Fitting a nanobody to a carrier domain

How can a binder cover a helical surface where greasy side chains lie among serines and positive charges? It has to bury the nonpolar atoms while leaving the polar groups with either a partner or access to water. That is the problem posed by this site on a carrier domain-containing protein from Pseudomonadota.

The target sequence: MKTETMLIQILESVIGVKKVTGDTRFLDIGGNSLNLVEVLKQIKAKTGVAPSPRLFFDKTRSTVAALSAEIDTLREMSSAAAPVAG

The starting nanobody: QVQLQESGGGSVQPGGSLTLSCAASGYTDSIFIYGWFRQAPGKENEGVAAILTDNGVPTYADSVKGRFTISRDNAKDTVYLRMNSLKPEDTAIYYCASILDDEEGPQFKLYWGQGTQVTVSS

This is the structural model for those sequences.
Amino acid sequence: MKTETMLIQILESVIGVKKVTGDTRFLDIGGNSLNLVEVLKQIKAKTGVAPSPRLFFDKTRSTVAALSAEIDTLREMSSAAAPVAG
Amino acid sequence: QVQLQESGGGSVQPGGSLTLSCAASGYTDSIFIYGWFRQAPGKENEGVAAILTDNGVPTYADSVKGRFTISRDNAKDTVYLRMNSLKPEDTAIYYCASILDDEEGPQFKLYWGQGTQVTVSS
Repeated sequence: MKTETMLIQILESVIGVKKVTGDTRFLDIGGNSLNLVEVLKQIKAKTGVAPSPRLFFDKTRSTVAALSAEIDTLREMSSAAAPVAG
Repeated sequence: QVQLQESGGGSVQPGGSLTLSCAASGYTDSIFIYGWFRQAPGKENEGVAAILTDNGVPTYADSVKGRFTISRDNAKDTVYLRMNSLKPEDTAIYYCASILDDEEGPQFKLYWGQGTQVTVSS
């Protein structure tokens, strides 16, 4: 599953909205400091990583596309470093 | 690491008021979000209110809007939840939480307090 598709599914489920796209910003669809906790928990559960919570409030870096790119970057860094837990 | 300690819980009658406090200590400079969560008997943990440390913007669950107020003492590492017009369904253990945005790792870090009981009953 593409990271962007996964993030859209998380946002639609947690925030309770539809028609989220790559250009959608977290705050524009009802994202806030309260529901961000669950969004971050679900991202971490599905990918093993979580982007900085600060990005979700950034005017230019809080689009689904931008957040997905950050998740991909963090996943690549995590894949290059073997997991510590055996 | 951060330690959070709640206080101010107790028993009140319906329509009453309480103010909860949450004192943070430790590595508090990286705290980005303070939040209040609650767990009622037989229910899952739910978000009540949160506040951003950068700009003081609060957020509330629909069930508490107009009745609860989250605030922060900017000079201290203390967050408050003023609860007015309390109802029996507000009965729960209330937990303070903090989310850090620390550059030492790519992960958000979530810390919880021990909880304080609020009971609303006749």

Residues are numbered sequentially along each chain, not by an antibody scheme. All structures and binding effects described here are computed, and none has been measured.

At the outset, the nanobody's CDR1, CDR2 and CDR3 loops, with some help from the framework, meet two stretches of the target, Asn32 to Leu40 and Ala50 to Phe57. Each mutant is built on and compared with the parent, meaning the best design up to that point. Substitutions are always in the binder.

Mutant 1. Isoleucine goes in place of Phe32 in CDR1, and valine in place of Leu110 in CDR3. Phe32 rests against the target's Pro53, Arg54 and Phe57, while Leu110 only grazes target Val37. Predicted affinity falls sharply, and the parent stays. The mutant has no reliably modelled binding arrangement, so its contacts cannot be read. Losing the broad aromatic ring is a plausible cause, but the two substitutions cannot be separated.

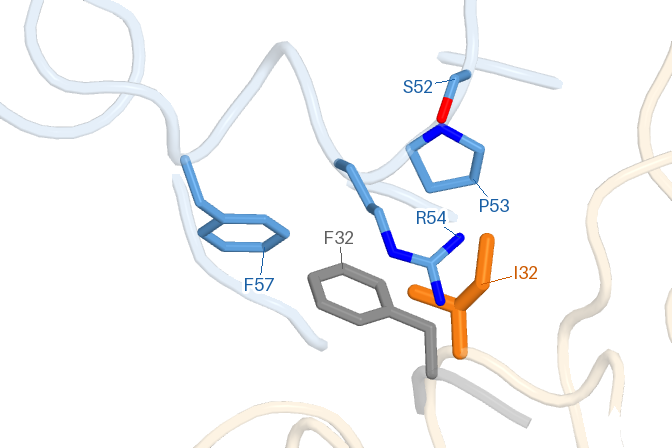
Isoleucine (orange, new) in place of binder Phe32 (gray, old), with target Ser52, Pro53, Arg54 and Phe57 in blue. Throughout, dashed lines are the polar contacts of just the one model drawn; only those that persist from model to model count as bonds in the text.

Mutant 2. Tyrosine is tried in place of the binder's Ala50, a CDR2 residue tucked against target Ser33 and Leu34. The substitution is predicted to be harmful and is dropped. Tyrosine keeps those neighbours and reaches target Val37, but the binder's framework Phe37 loses its own contact with that valine. The large ring probably crowds a space that already fits well.

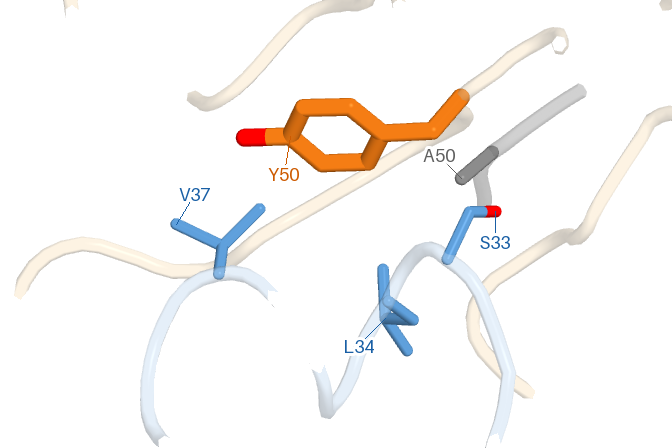
Tyrosine in place of binder Ala50, with target Ser33, Leu34 and Val37.

Mutant 3. This mutant has isoleucine in place of Leu52 and methionine in place of Asp101. Leu52 touches target Ser33 and Phe57. Asp101 hydrogen-bonds to target Ser52, lies against Pro53 and forms a salt bridge with Arg54. Predicted affinity falls, so neither is kept. Isoleucine holds only Phe57, and methionine merely leans on Arg54. An uncharged side chain cannot replace the carboxylate's polar bonds, which may account for the loss, though the isoleucine could contribute.

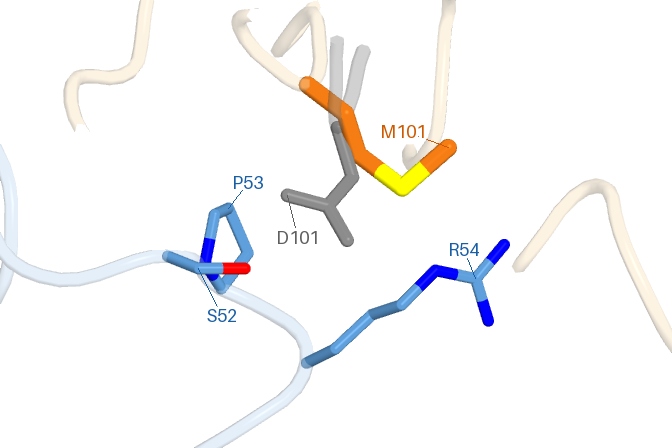
Methionine in place of binder Asp101, with target Ser52, Pro53 and Arg54.

Mutant 4. Glutamate is put in place of Leu100, a CDR3 residue that brushes target Pro53. The change is predicted to be harmless but no improvement, and the parent is retained. Glutamate is just as peripheral. Elsewhere, binder Leu110 settles on target Val37, and binder Leu52 leaves target Ser33. Position 100 seems exposed enough to accept a charge.

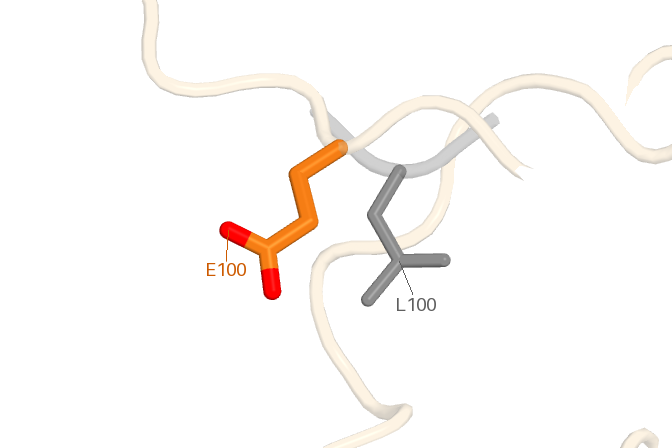
Glutamate in place of binder Leu100, with no target residue near enough to be drawn.

Mutant 5. Leucine stands in place of Phe32, whose ring spans target Pro53, Arg54 and Phe57. Predicted affinity falls, and phenylalanine remains. Leucine covers Pro53 and Arg54 but no longer reaches Phe57. Being hydrophobic is apparently not sufficient here, where a flat ring can lie across a proline and also meet another aromatic.

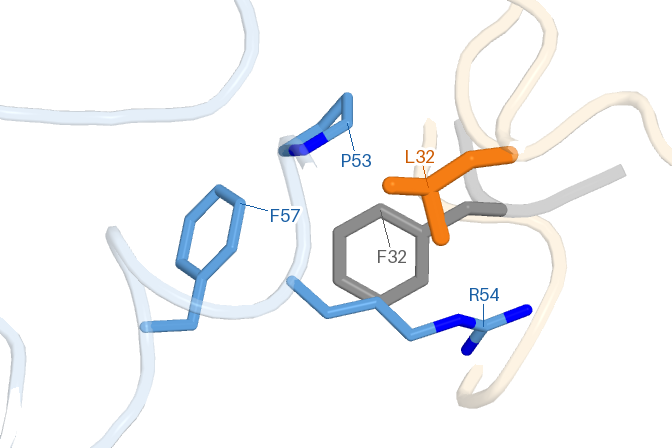
Leucine in place of binder Phe32, with target Pro53, Arg54 and Phe57.

Mutant 6. Tyrosine in place of Phe32 adds a hydroxyl to the ring that lies on target Pro53, Arg54 and Phe57. Predicted affinity is essentially unchanged, as is the parent. Tyrosine preserves all of that packing. Set beside the leucine result, this suggests that the ring matters and the hydroxyl is simply tolerated.

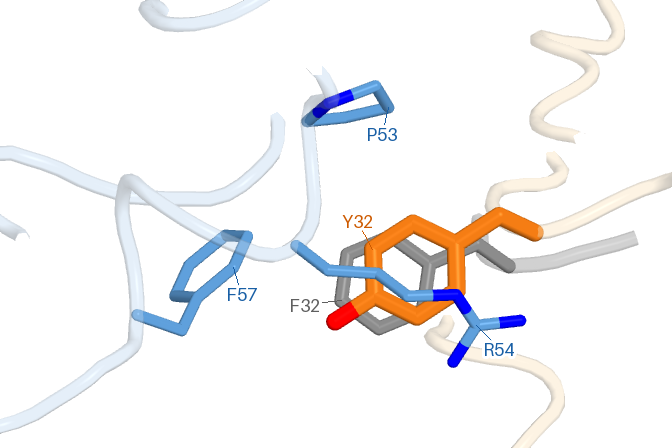
Tyrosine in place of binder Phe32, with target Pro53, Arg54 and Phe57.

Mutant 7. CDR3 receives alanine in place of Phe108 and tyrosine in place of Lys109. Phe108 sits against target Leu40, Ala50 and Pro53, whereas Lys109 has no lasting contact. Predicted affinity rises, and this mutant becomes the parent. Ala108 touches the target's Ala50 and forms a hydrogen bond with it, backbone to backbone. Tyr109 finds no steady partner. Nearby, binder Gln107 gains target Val49 and Leu74, and binder Leu110 gains target Leu40. Removing the bulky ring may let the loop lie closer, and removing a lysine may suit a positively charged surface, but the credit belongs to the pair.

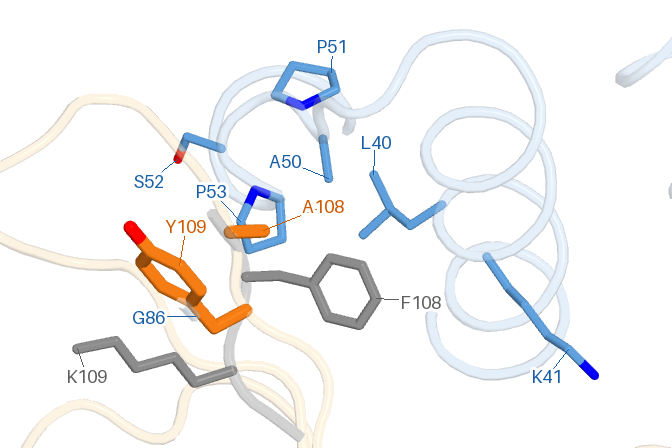
Alanine and tyrosine in place of binder Phe108 and Lys109, with target residues including Leu40, Lys41, Ala50 and Pro53.

Mutant 8. Proline goes in place of Asp101, which bonds to target Ser52 and Arg54 and packs against Pro53 and Arg54. This is predicted to be harmful, so aspartate stays. Proline keeps the packing but makes neither the hydrogen bond nor the salt bridge, and binder Leu110 comes away from target Leu40 and Lys41. As with methionine, nonpolar contact seems a poor trade for the carboxylate. Proline's rigidity may also distort the loop.

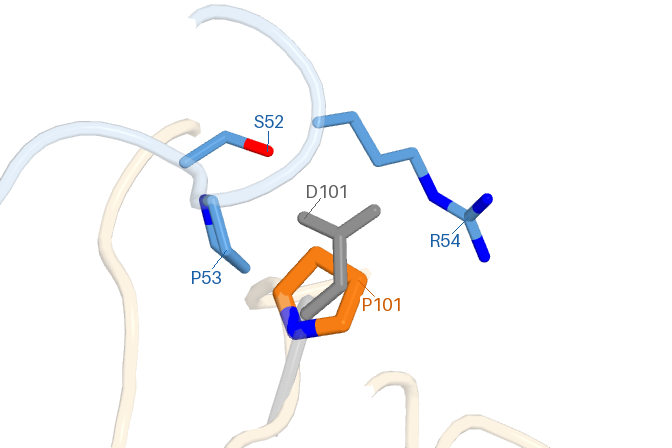
Proline in place of binder Asp101, with target Ser52, Pro53 and Arg54.

Mutant 9. The substitutions are tyrosine in place of Leu100 and valine in place of Leu110. Leu100 skims target Pro53, and Leu110 now lies on target Leu40 and Lys41. Predicted affinity falls, and both leucines are kept. Neither new side chain stays in contact with the target. Since position 100 tolerates glutamate, the shorter reach of valine is the likelier cause, though it is not tested alone.

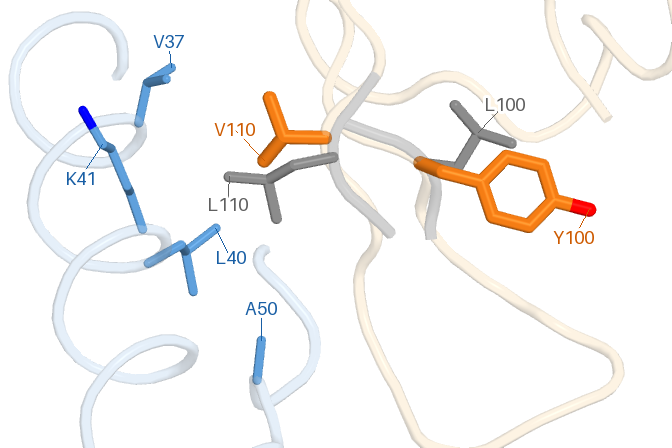
Valine and tyrosine in place of binder Leu110 and Leu100, with target Val37, Leu40, Lys41 and Ala50.

Mutant 10. Histidine is placed at Ile99, and glycine at Pro106. Ile99 contacts target Val37, Leu40 and Pro53. Pro106 touches target Leu74, and its backbone hydrogen-bonds to that of target Ser52. The pair is predicted to be harmful and is discarded. Histidine retains only Pro53, while glycine keeps the backbone bond but not Leu74. Binder Ala108 loses its packing on target Ala50, and binder Leu110 loses target Leu40 and Lys41. A polar ring may fit badly among these nonpolar groups, but this mutant alone cannot assign the blame.

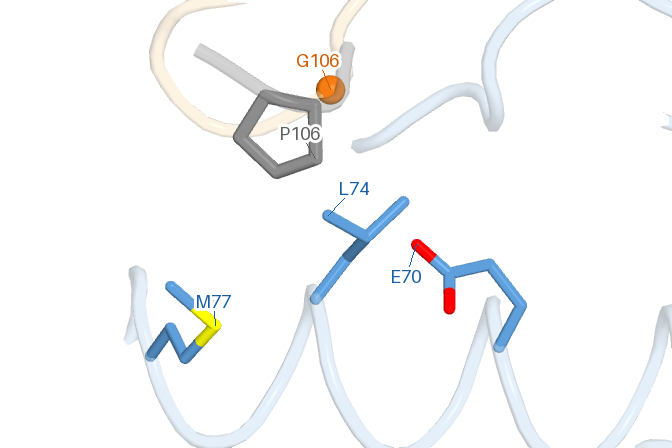
Glycine in place of binder Pro106, with target Glu70, Leu74 and Met77.

Mutant 11. Glycine in place of Pro106 is now the only substitution, removing the ring that touches target Leu74 beside the backbone bond to Ser52. Predicted affinity rises sharply, making this the new parent. The bond survives, but the Leu74 contact goes, as does binder Gln107's contact with target Val49. The contacts therefore do not explain the gain. Perhaps glycine permits a backbone shape that is strained with a side chain present. The result also points to histidine as the liability in mutant 10.

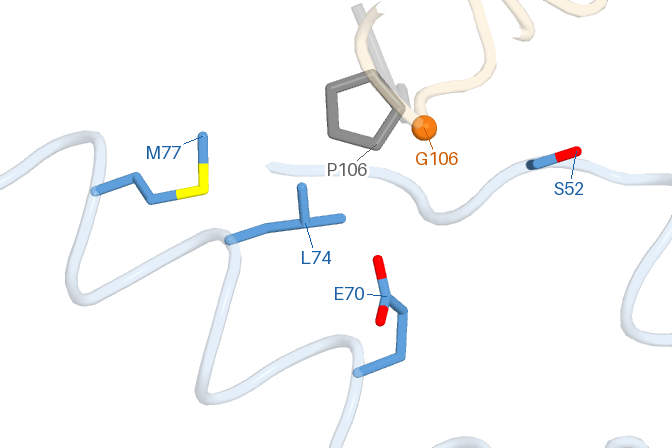
Glycine in place of binder Pro106, with target Ser52, Glu70, Leu74 and Met77.

Mutant 12. Glutamine takes the place of the binder's Ala50, next to target Ser33 and Leu34. Predicted affinity falls steeply, and alanine stays. Glutamine packs against both residues and even hydrogen-bonds to their backbone, yet binder Leu110 loses target Leu40. Tyrosine and glutamine differ in chemistry but are both much larger than alanine, so lack of room is the likely explanation. New hydrogen bonds need not repay a disturbed fit.

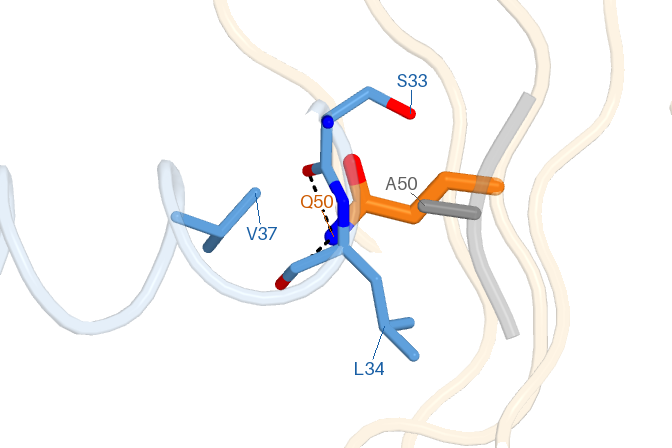
Glutamine in place of binder Ala50, with target Ser33, Leu34 and Val37.

Mutant 13. Proline goes in place of Gly106, and glutamine in place of Leu110. Gly106 makes the backbone bond to target Ser52, and Leu110 covers target Leu40 and Lys41. Together they are predicted to be very harmful, and the parent stands. Proline regains Leu74 but lacks the Ser52 bond. Glutamine trades leucine's packing for a hydrogen bond to the backbone of target Val37, and binder Leu52 slips off target Ser33. Undoing the gain of mutant 11 could explain much of this, leaving glutamine's share uncertain.

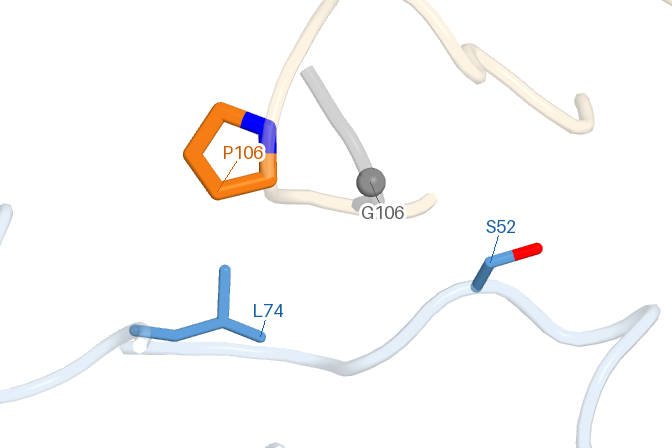
Proline in place of binder Gly106, with target Ser52 and Leu74.

Mutant 14. Valine in place of Ile99 trims a carbon from a side chain that, in this parent, touches target Val37 and Pro53. The substitution is predicted to be helpful and is carried forward. Valine keeps both contacts, and binder Ala108 now reaches target Leu40. A smaller branched side chain probably lets the loop settle closer while preserving the nonpolar fit that histidine seems to disrupt.

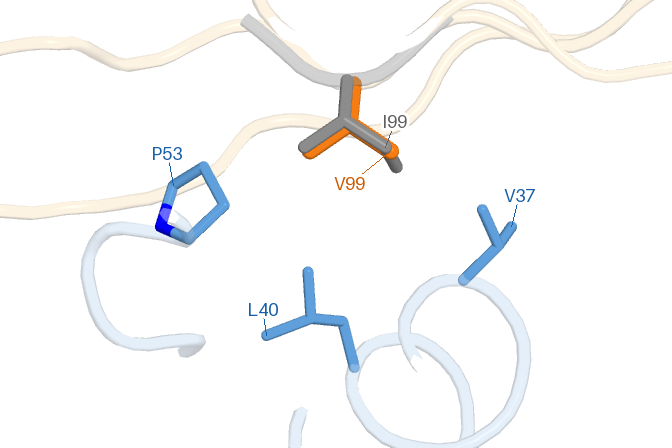
Valine in place of binder Ile99, with target Val37, Leu40 and Pro53.

Mutant 15. Aspartate is introduced in place of Gly106, whose backbone pairs with target Ser52. Predicted affinity falls, so glycine is retained. The backbone bond persists, but a salt bridge between binder Glu103 and target Arg54 disappears. With both proline and aspartate predicted to bind less well than glycine, the loop appears to prefer having no side chain here.

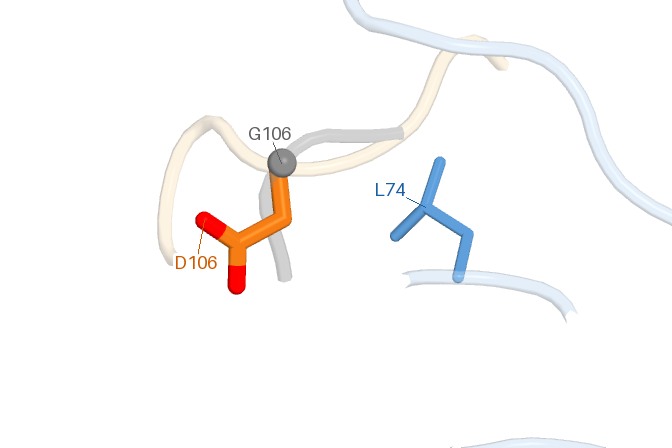
Aspartate in place of binder Gly106, with target Leu74.

Mutant 16. Arginine goes in place of Gln107, which rests on target Leu74, and aspartate in place of Tyr109, which hardly reaches target Lys44. Predicted affinity holds about level, and the parent is kept. Arginine maintains the Leu74 contact, and aspartate forms a salt bridge with Lys44. Exposed charges compete with water, so the bridge may be worth little, or the two substitutions may offset each other.

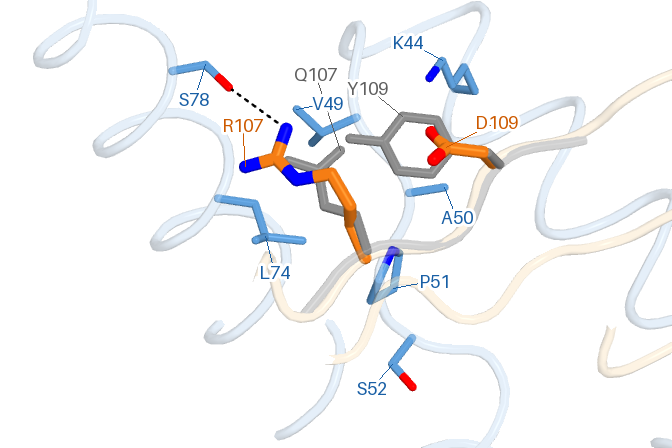
Arginine and aspartate in place of binder Gln107 and Tyr109, with target residues including Lys44, Val49 and Leu74.

The best design overall is mutant 14, which carries Val99, Gly106, Ala108 and Tyr109, all in CDR3. Its predicted affinity is far above that of the starting nanobody, and its interface is modelled with confidence.

The final sequence: QVQLQESGGGSVQPGGSLTLSCAASGYTDSIFIYGWFRQAPGKENEGVAAILTDNGVPTYADSVKGRFTISRDNAKDTVYLRMNSLKPEDTAIYYCASVLDDEEGGQAYLYWGQGTQVTVSS

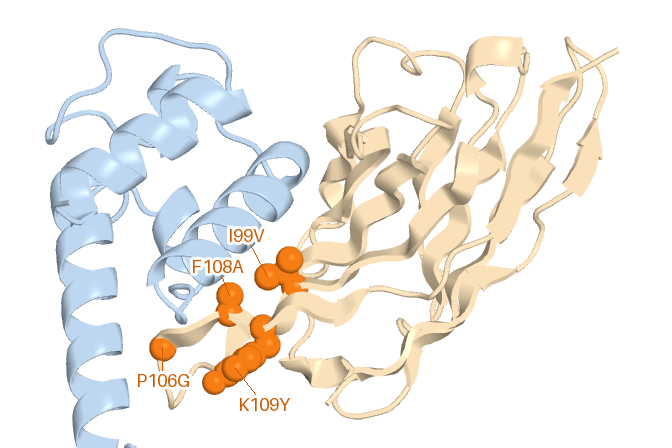
The final complex, with the target pale blue, the binder pale orange and the side chains that differ from the start as orange spheres.

What does this target want from a binder? The predictions favor an aromatic ring at binder position 32, phenylalanine or tyrosine, across target Pro53, Arg54 and Phe57. They favor aspartate at 101, bonding to target Ser52 and Arg54, with binder Asp54 and Glu103 also pairing with that arginine. Small alanine suits position 50 against target Ser33 and Leu34, in a region also held by binder Ile33, Phe37, Leu52 and Thr59.

In CDR3, the predictions favor compact residues and a close backbone approach: valine at 99 on target Val37 and Pro53, glycine at 106 beside target Ser52, and alanine at 108 beside target Ala50, the last tested only together with Tyr109. Leucine at 110 appears useful over target Leu40 and Lys41, although it is never changed alone. Positions 100, 107 and 109 look more permissive.

The predictions argue against bulk at 50, an aliphatic side chain at 32, histidine at 99, loss of the carboxylate at 101, and proline or aspartate at 106. On this surface they reward a close fit more consistently than an added hydrogen bond or salt bridge.